The target is an IS1595 family transposase from Eubacteriales: MNDILPEELQKMLDFFNAATEAVENELAAEFACPLCGGKAYASKASTNGHVHAYCSKCDANFME

The starting binder is a 121-residue nanobody: QVQLVESGGGLVQAGGSLRLSCAASGFTSSINATYWYRQAPGKEREWVAAILTFRNEIRYADSVKGRFTISRDNAKNTVYLQMNSLKPEDTAVYYCNVITVVGRNEIEEYWGQGTQVTVSA

Computed backbone of the complex, before any changes:
């Protein structure tokens, strides 16, 4: 495992987990960014369940 | 099948430049972070540079800051390491290392086979 950025890896996991929880039962949702508290958005593709998310304040992003 | 292929290594004189590539293929999830490491004969592997696509952050080891530049071409799914002002102490096998998030609290880690960089005095 890469040891140089363990805190950044945890931040990445926190953001992904929050986004997937937000769209667990919906195709799109807003959620509070766990990194900065800003407004974040998640969506889930109906065809394959892939999650996309981004935070409007800190620019954290995820694309499955 | 997932593959990481490093390329661009070679022999260069001190003060010269090389650009390394880490081409990724076969990934079903988005790549969340890419790292460059290097290992010289008889030495421990050391971190060189990172690009965290998660937050568009880039970081460098102090020994290469100002000389090396990491970048990414999303269309080609390839990460580059531009190495300028090369020194003999940069001589090493350079490896790329990729991290993907594949589920809740689940990551996968992949390593390339490496590309040799040799800097002559």
């Amino acid at each position: 495992m890469n040891d140089i950025l363990p805190e950044e890896l945890q931040k990445m996991l926190d953001f992904f987990n929050a986004a997937t929880e937000a769209v667990e039962n919906e195709l799109a949702a807003e959620f509070a960014c766990p990194l900065c508290g800003g407004k974040a958005y998640a969506s889930k593709a109906s065809t394959n369940g892939h999650v996309h998310a981004y935070c409007s304040k800190c620019d954290a992003n995820f694309m499955e | 099948q997932v593959q990481l292929v490093e390329s661009g290594g070679g022999l260069v004189q001190a003060g010269g430049s090389l650009r390394l590539s880490c081409a990724a293929s076969g990934f079903t999830s988005s790549i969340n972070a890419t790292y460059w490491y290097r290992q010289a004969p008889g030495k421990e592997r050391e971190w060189v540079a990172a690009i965290l696509t998660f937050r568009n952050e880039i970081r460098y080891a102090d020994s290469v800051k100002g000389r090396f530049t990491i970048s990414r071409d999303n269309a080609k799914n390839t990460v580059y390491l531009q190495m300028n002002s090369l020194k003999p102490e940069d001589t090493a096998v350079y490896y790329c290392n990729v991290i993907t998030v594949v589920g809740r609290n689940e990551i996968e880690e992949y390593w390339g086979q490496g590309t040799q960089v040799t800097v002559s005095a």

Residues are numbered sequentially along each chain, not by an antibody scheme. Every structure and effect described here is predicted, and none is measured.

The target site comprises the N-terminal loop (M1 to L5), a helix with a hydrophobic face (L9, M12, L13, F15, F16) bordered by E8 and K11, and a strand (D59 to M63). Initially, the binder's CDR2 spans helix and strand, CDR3 lies along the helix, and CDR1 reaches from the strand to the loop, which framework residues also touch. Each mutant is built on and compared with the best design so far, the template.

## Mutant 1: R55E+I107K

R55E+I107K scores below the starting design and is discarded. In the template, binder R55 rests on target A60 near the like-charged K11, while binder I107 covers target L9 and L13. The mutant cannot be placed reliably, but a charge on those leucines may cost more than relieving the repulsion gains.

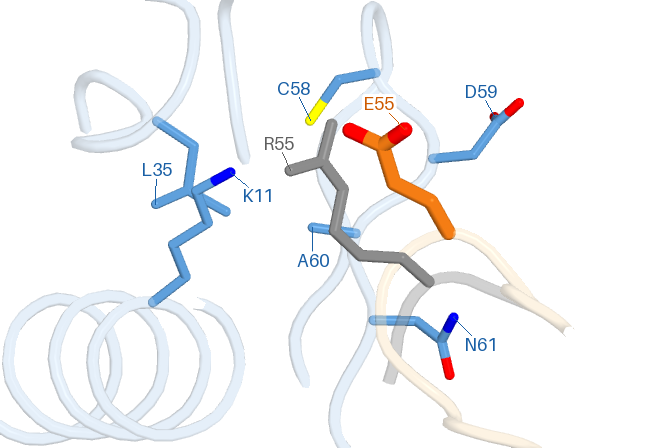
R55E overlaid on the template's pose near target K11 and A60, with the old side chain gray, the new one orange and target residues blue. Throughout, dashed lines are the polar contacts of just the one model drawn; the text goes by what most predictions agree on, which may be fewer bonds.

## Mutant 2: N56H+I107L

N56H+I107L is predicted to stabilize the complex and becomes the template. Binder L107 keeps target L13 but leaves L9, and H56 finds no stable partner where asparagine grazed target N61. Binder R59 also loses its salt bridge to target E8, so the contacts do not explain the gain.

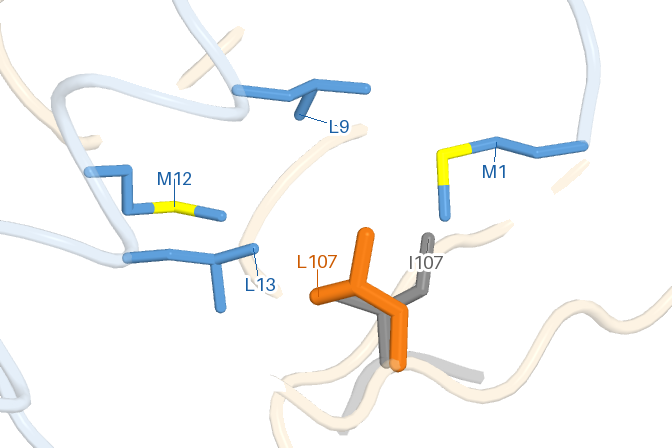
I107L beside target M1, L9, M12 and L13.

## Mutant 3: F54I

F54I is inferior by the score and is not kept. Isoleucine retains target M12, F15, L35 and A60, but loses K11 and the backbone hydrogen bond to N61. In this version of CDR2, the substitution may loosen the pairing with the strand.

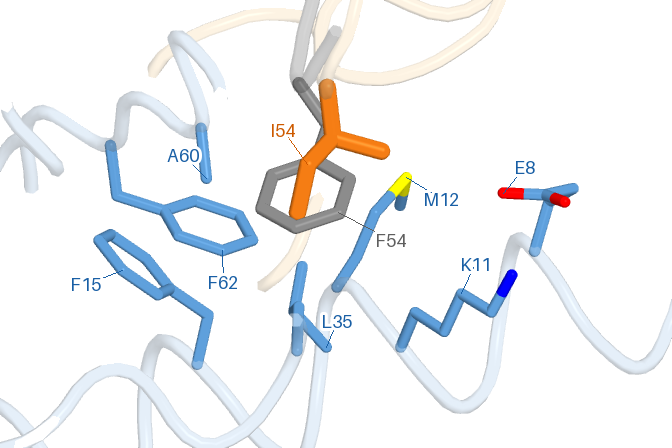
F54I among target K11, M12, F15, L35 and A60.

## Mutant 4: R59T+N97L+V101W+L107Q

R59T+N97L+V101W+L107Q scores far below the template, which stands. No dependable binding geometry emerges. Leucine cannot reproduce the hydrogen bond from binder N97 to target N2, tryptophan may crowd valine's place against target M12, L13, F16 and F62, and glutamine brings polarity to target L13. Their separate costs are unknown.

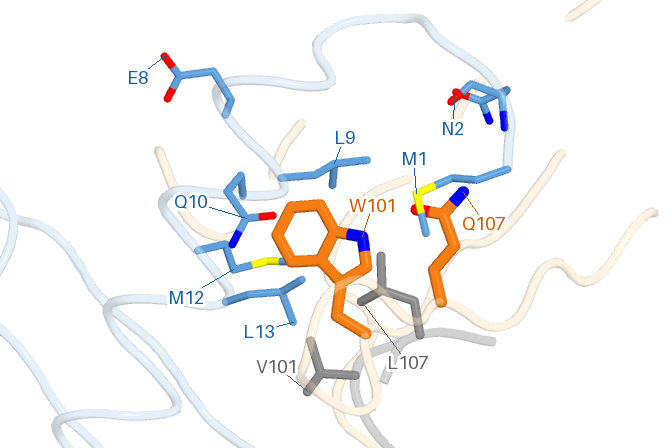
V101W and L107Q overlaid on the template's pose near target L9, M12 and L13.

## Mutant 5: L107V

L107V is predicted to destabilize the complex, so leucine stays. The template's L107 lies against target L13. The mutant's placement is uncertain, but the shorter, β-branched valine plausibly covers this part of the helix less well.

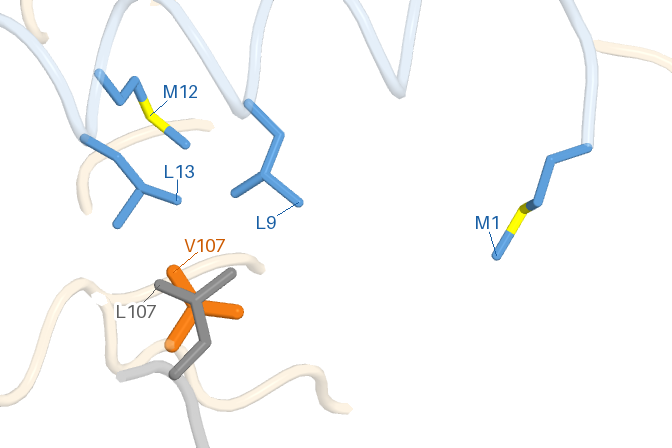
L107V beside target M1, L9, M12 and L13.

## Mutant 6: L52F+R59G+I99S+V101I

By the score, L52F+R59G+I99S+V101I is far inferior, and it is dropped. In the template, binder L52 meets target E8, binder R59 meets target L5, and V101 sits on the hydrophobic face, while I99 has no consistent partner. Glycine and serine may remove support from the binding loops, but without a trustworthy model no single substitution can be blamed.

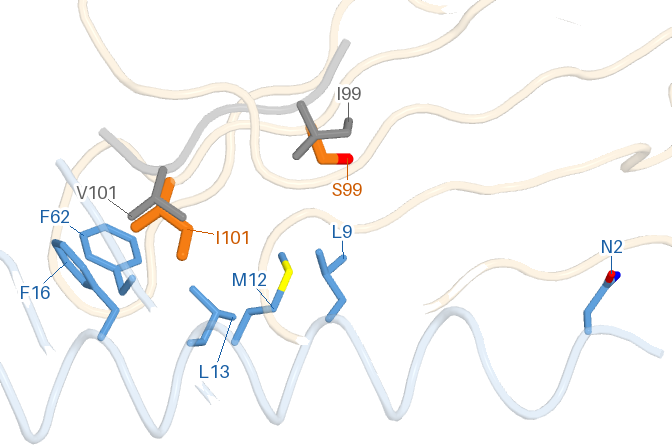
V101I and I99S near target L9, M12, L13 and F16.

## Mutant 7: L52F+F54I+R55I+N105D

L52F+F54I+R55I+N105D scores far above the template and replaces it. Where leucine touched only target E8, binder F52 spans target L5, E8, L9 and M12. Binder I55 removes a positive charge beside target K11 and lies against E8, K11, M12 and L35. Binder D105 preserves hydrogen bonding to target N17.

Unlike in mutant 3, binder I54 keeps the backbone bond to target N61, suggesting that its fit depends on its neighbours. Broader nonpolar coverage of the helix probably helps, although the credit cannot be divided.

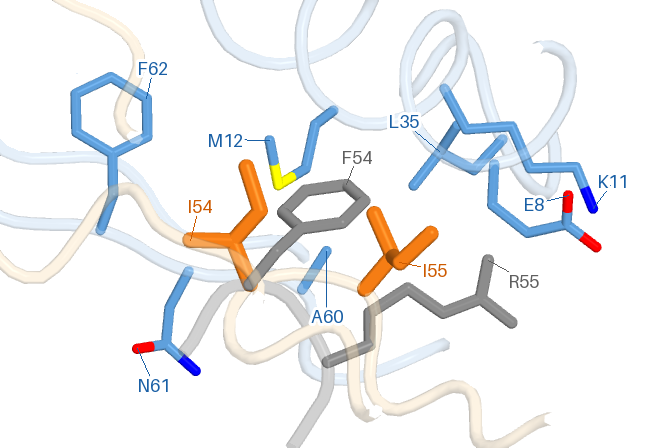
F54I and R55I among target E8, K11, M12, L35 and N61.

## Mutant 8: S29A+L107I

With S29A+L107I, the design scores below the template and is set aside. Binder A29 gives up serine's contact with target E64, and binder I107 holds target M1 but loses L13. Either loss could matter, though the second agrees with a preference for leucine at 107.

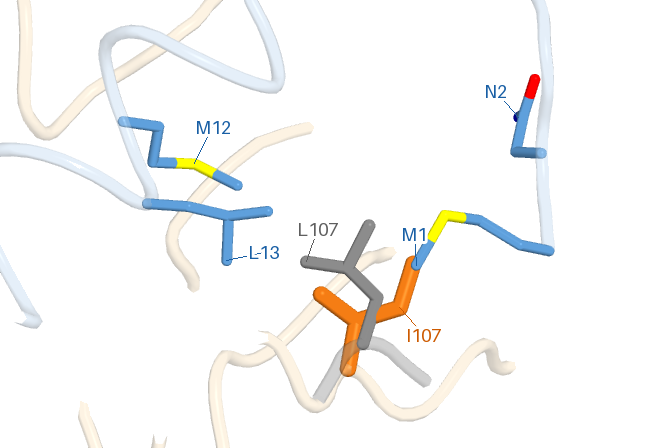
L107I beside target M1, N2, M12 and L13.

## Mutant 9: V101I

V101I is superior by the score and is carried forward. Isoleucine keeps valine's contacts with target L13 and F16 and also reaches M12. The extra carbon may improve the fit in this template, even though CDR1 loses contacts with target F16, M63 and E64.

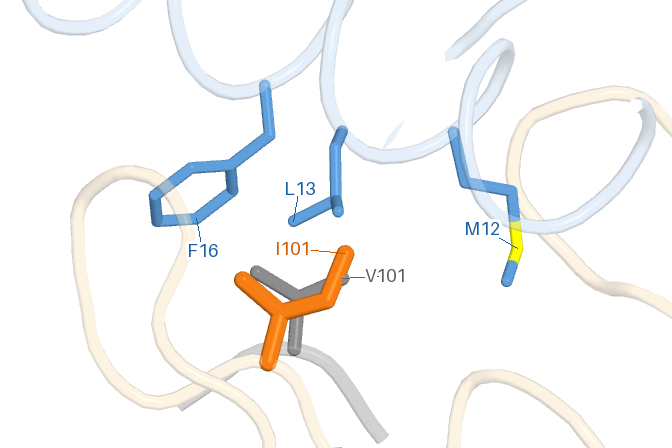
V101I against target M12, L13 and F16.

## Mutant 10: T53E

T53E leaves the score essentially unchanged, and threonine is retained. Binder T53 only brushes target M12, and glutamate likewise skims M12 and N61. So peripheral a position can apparently accept a charge.

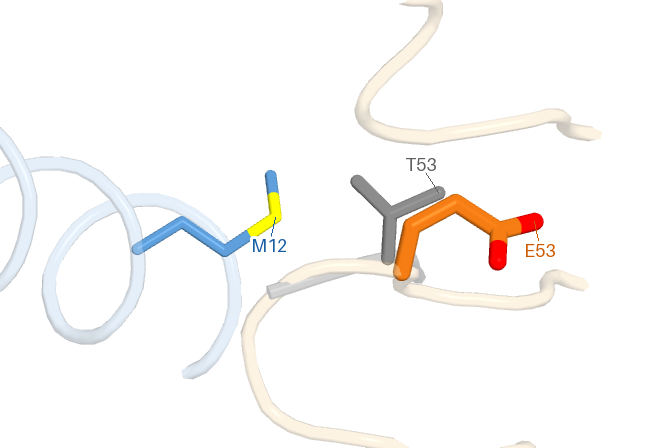
T53E near target M12.

## Mutant 11: Y35F+T53D+N97D+E109D

Y35F+T53D+N97D+E109D is predicted to destabilize the complex greatly and is rejected. Lacking the hydroxyl, binder F35 loses the hydrogen bond to the backbone of target I4 and shifts from N2 and I4 to L9. Binder D97 no longer hydrogen-bonds to target N2. Since binder positions 53 and 109 were already marginal, a looser hold on the N-terminal loop is the likelier cause.

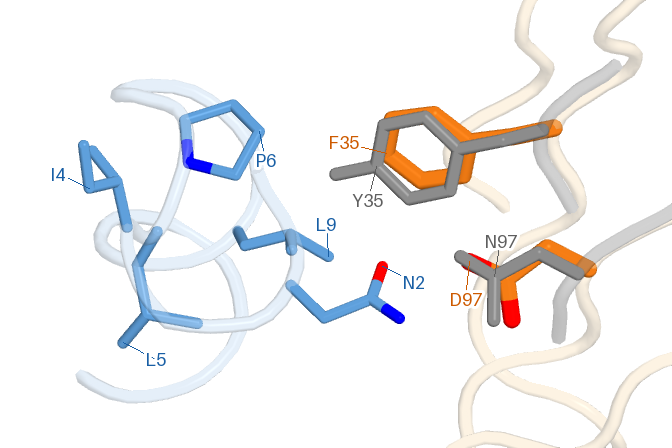
Y35F and N97D near target N2, I4 and L9.

## Mutant 12: F52K

F52K alone scores far below the template, so phenylalanine remains. Its ring covers target L5, E8, L9 and M12, whereas the lysine mutant yields no reliable complex. Although target E8 offers an opposite charge, this patch appears to need nonpolar bulk.

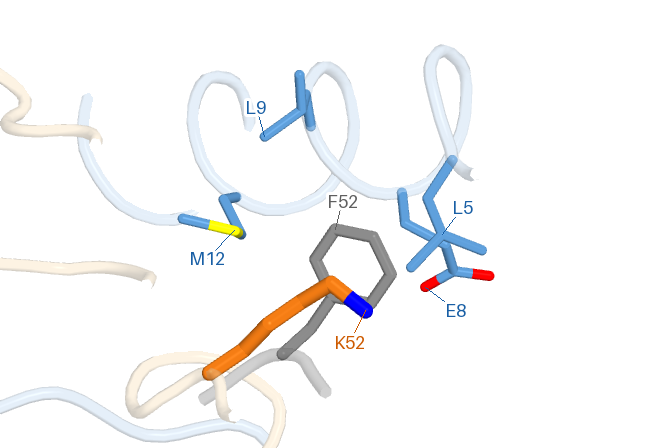
F52K among target L5, E8, L9 and M12.

## Mutant 13: Y35R+F52L+T53I+E57G

Y35R+F52L+T53I+E57G is far inferior by the score, leaving the template in place. Binder R35 abandons target N2 and I4, as does binder Y37. The smaller L52 loses target L5 and L9, glycine removes the salt bridge from binder E57 to target K11, and position 53 stays peripheral. Together, the losses suggest that the N-terminal loop is again poorly held.

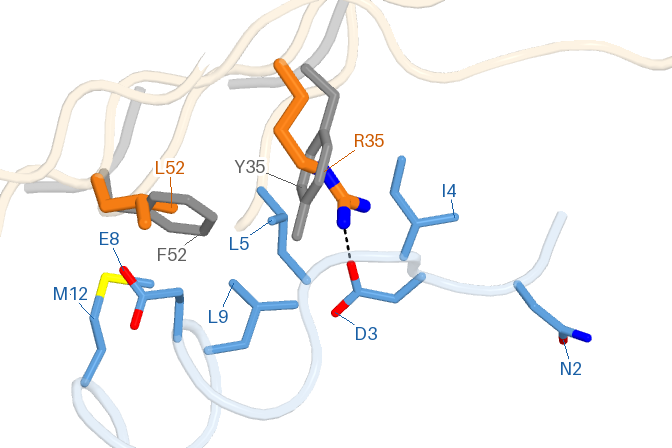
F52L and Y35R near target N2, I4, L5, L9 and M12.

## Mutant 14: I54F+H56N+I101V+L107V

A large destabilization is predicted for I54F+H56N+I101V+L107V, which is not adopted. Binder F54 trades target F15 and F62 for K11, while binder I55 loses target E8 and K11, perhaps displaced by the ring. Binder N56 lacks histidine's hydrogen bonds to target D59 and N61, and V107 loses target M1. Only position 101 keeps all its partners.

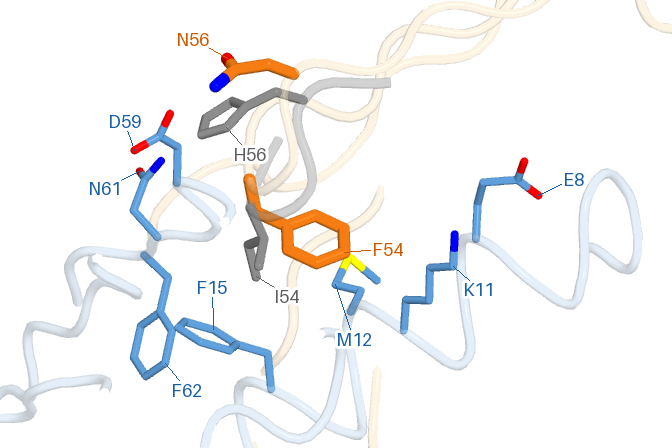
I54F and H56N near target K11, M12, D59 and N61.

## Mutant 15: I54L

I54L scores above the template and succeeds it. Leucine contacts the same target residues, M12, F15 and F62, and keeps the backbone bond to N61. Elsewhere, binder S29, S30 and A33 regain contacts with target E64, M63 and M12, respectively. Moving the branch point outward may let CDR1 and CDR2 settle together more easily.

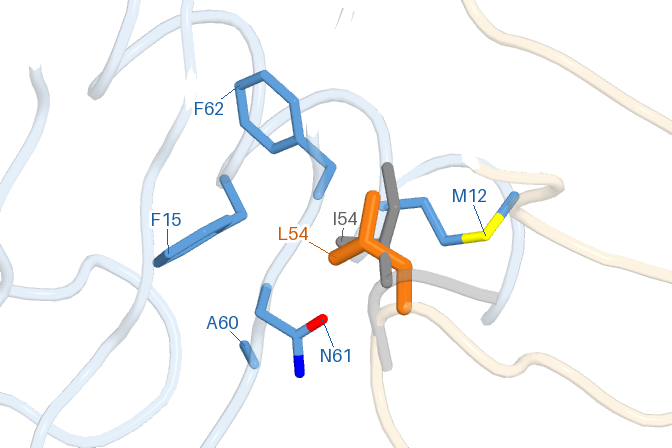
I54L among target M12, F15, N61 and F62.

## Mutant 16: I101V

I101V scores about level with the template, which keeps isoleucine. Both side chains reach target M12, L13 and F16. New contacts from binder I99 to target L9 and from binder R104 to target E21 may offset the lost carbon, so isoleucine's earlier advantage seems to depend on context.

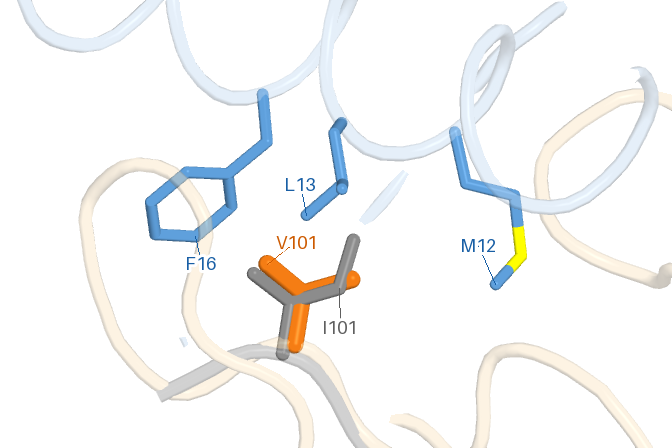
I101V against target M12, L13 and F16.

## The resulting design

The best design is mutant 15, which carries L52F+F54L+R55I+N56H+V101I+N105D+I107L and scores far above the start: QVQLVESGGGLVQAGGSLRLSCAASGFTSSINATYWYRQAPGKEREWVAAIFTLIHEIRYADSVKGRFTISRDNAKNTVYLQMNSLKPEDTAVYYCNVITIVGRDELEEYWGQGTQVTVSA

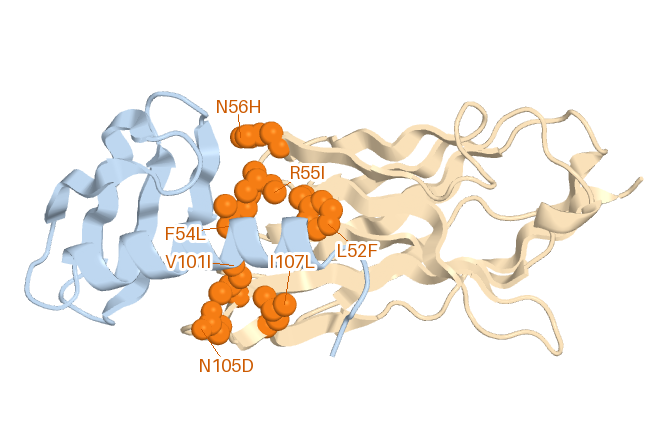
The whole final complex, with the target pale blue, the binder pale orange and side chains that differ from the start as orange spheres.

The predictions favor a binder that covers the target helix with well-fitted nonpolar side chains: phenylalanine at 52, leucine at 54 and 107, and isoleucine or valine at 101. Isoleucine at 55 suits this pattern, though it is never tested alone.

Around that core, the models favor polar anchors: binder Y35, Y37 and N97 on the target's N-terminal loop, binder S30 and H56 on its strand, and binder E57 and D105 on target K11 and N17. Their support comes from contacts and combined substitutions only.

Binder position 53 tolerates glutamate. The predictions argue against lysine at 52 and valine at 107 and, less directly, against polar residues at 107, tryptophan at 101 and loss of the hydrogen bonds to target N2 and I4.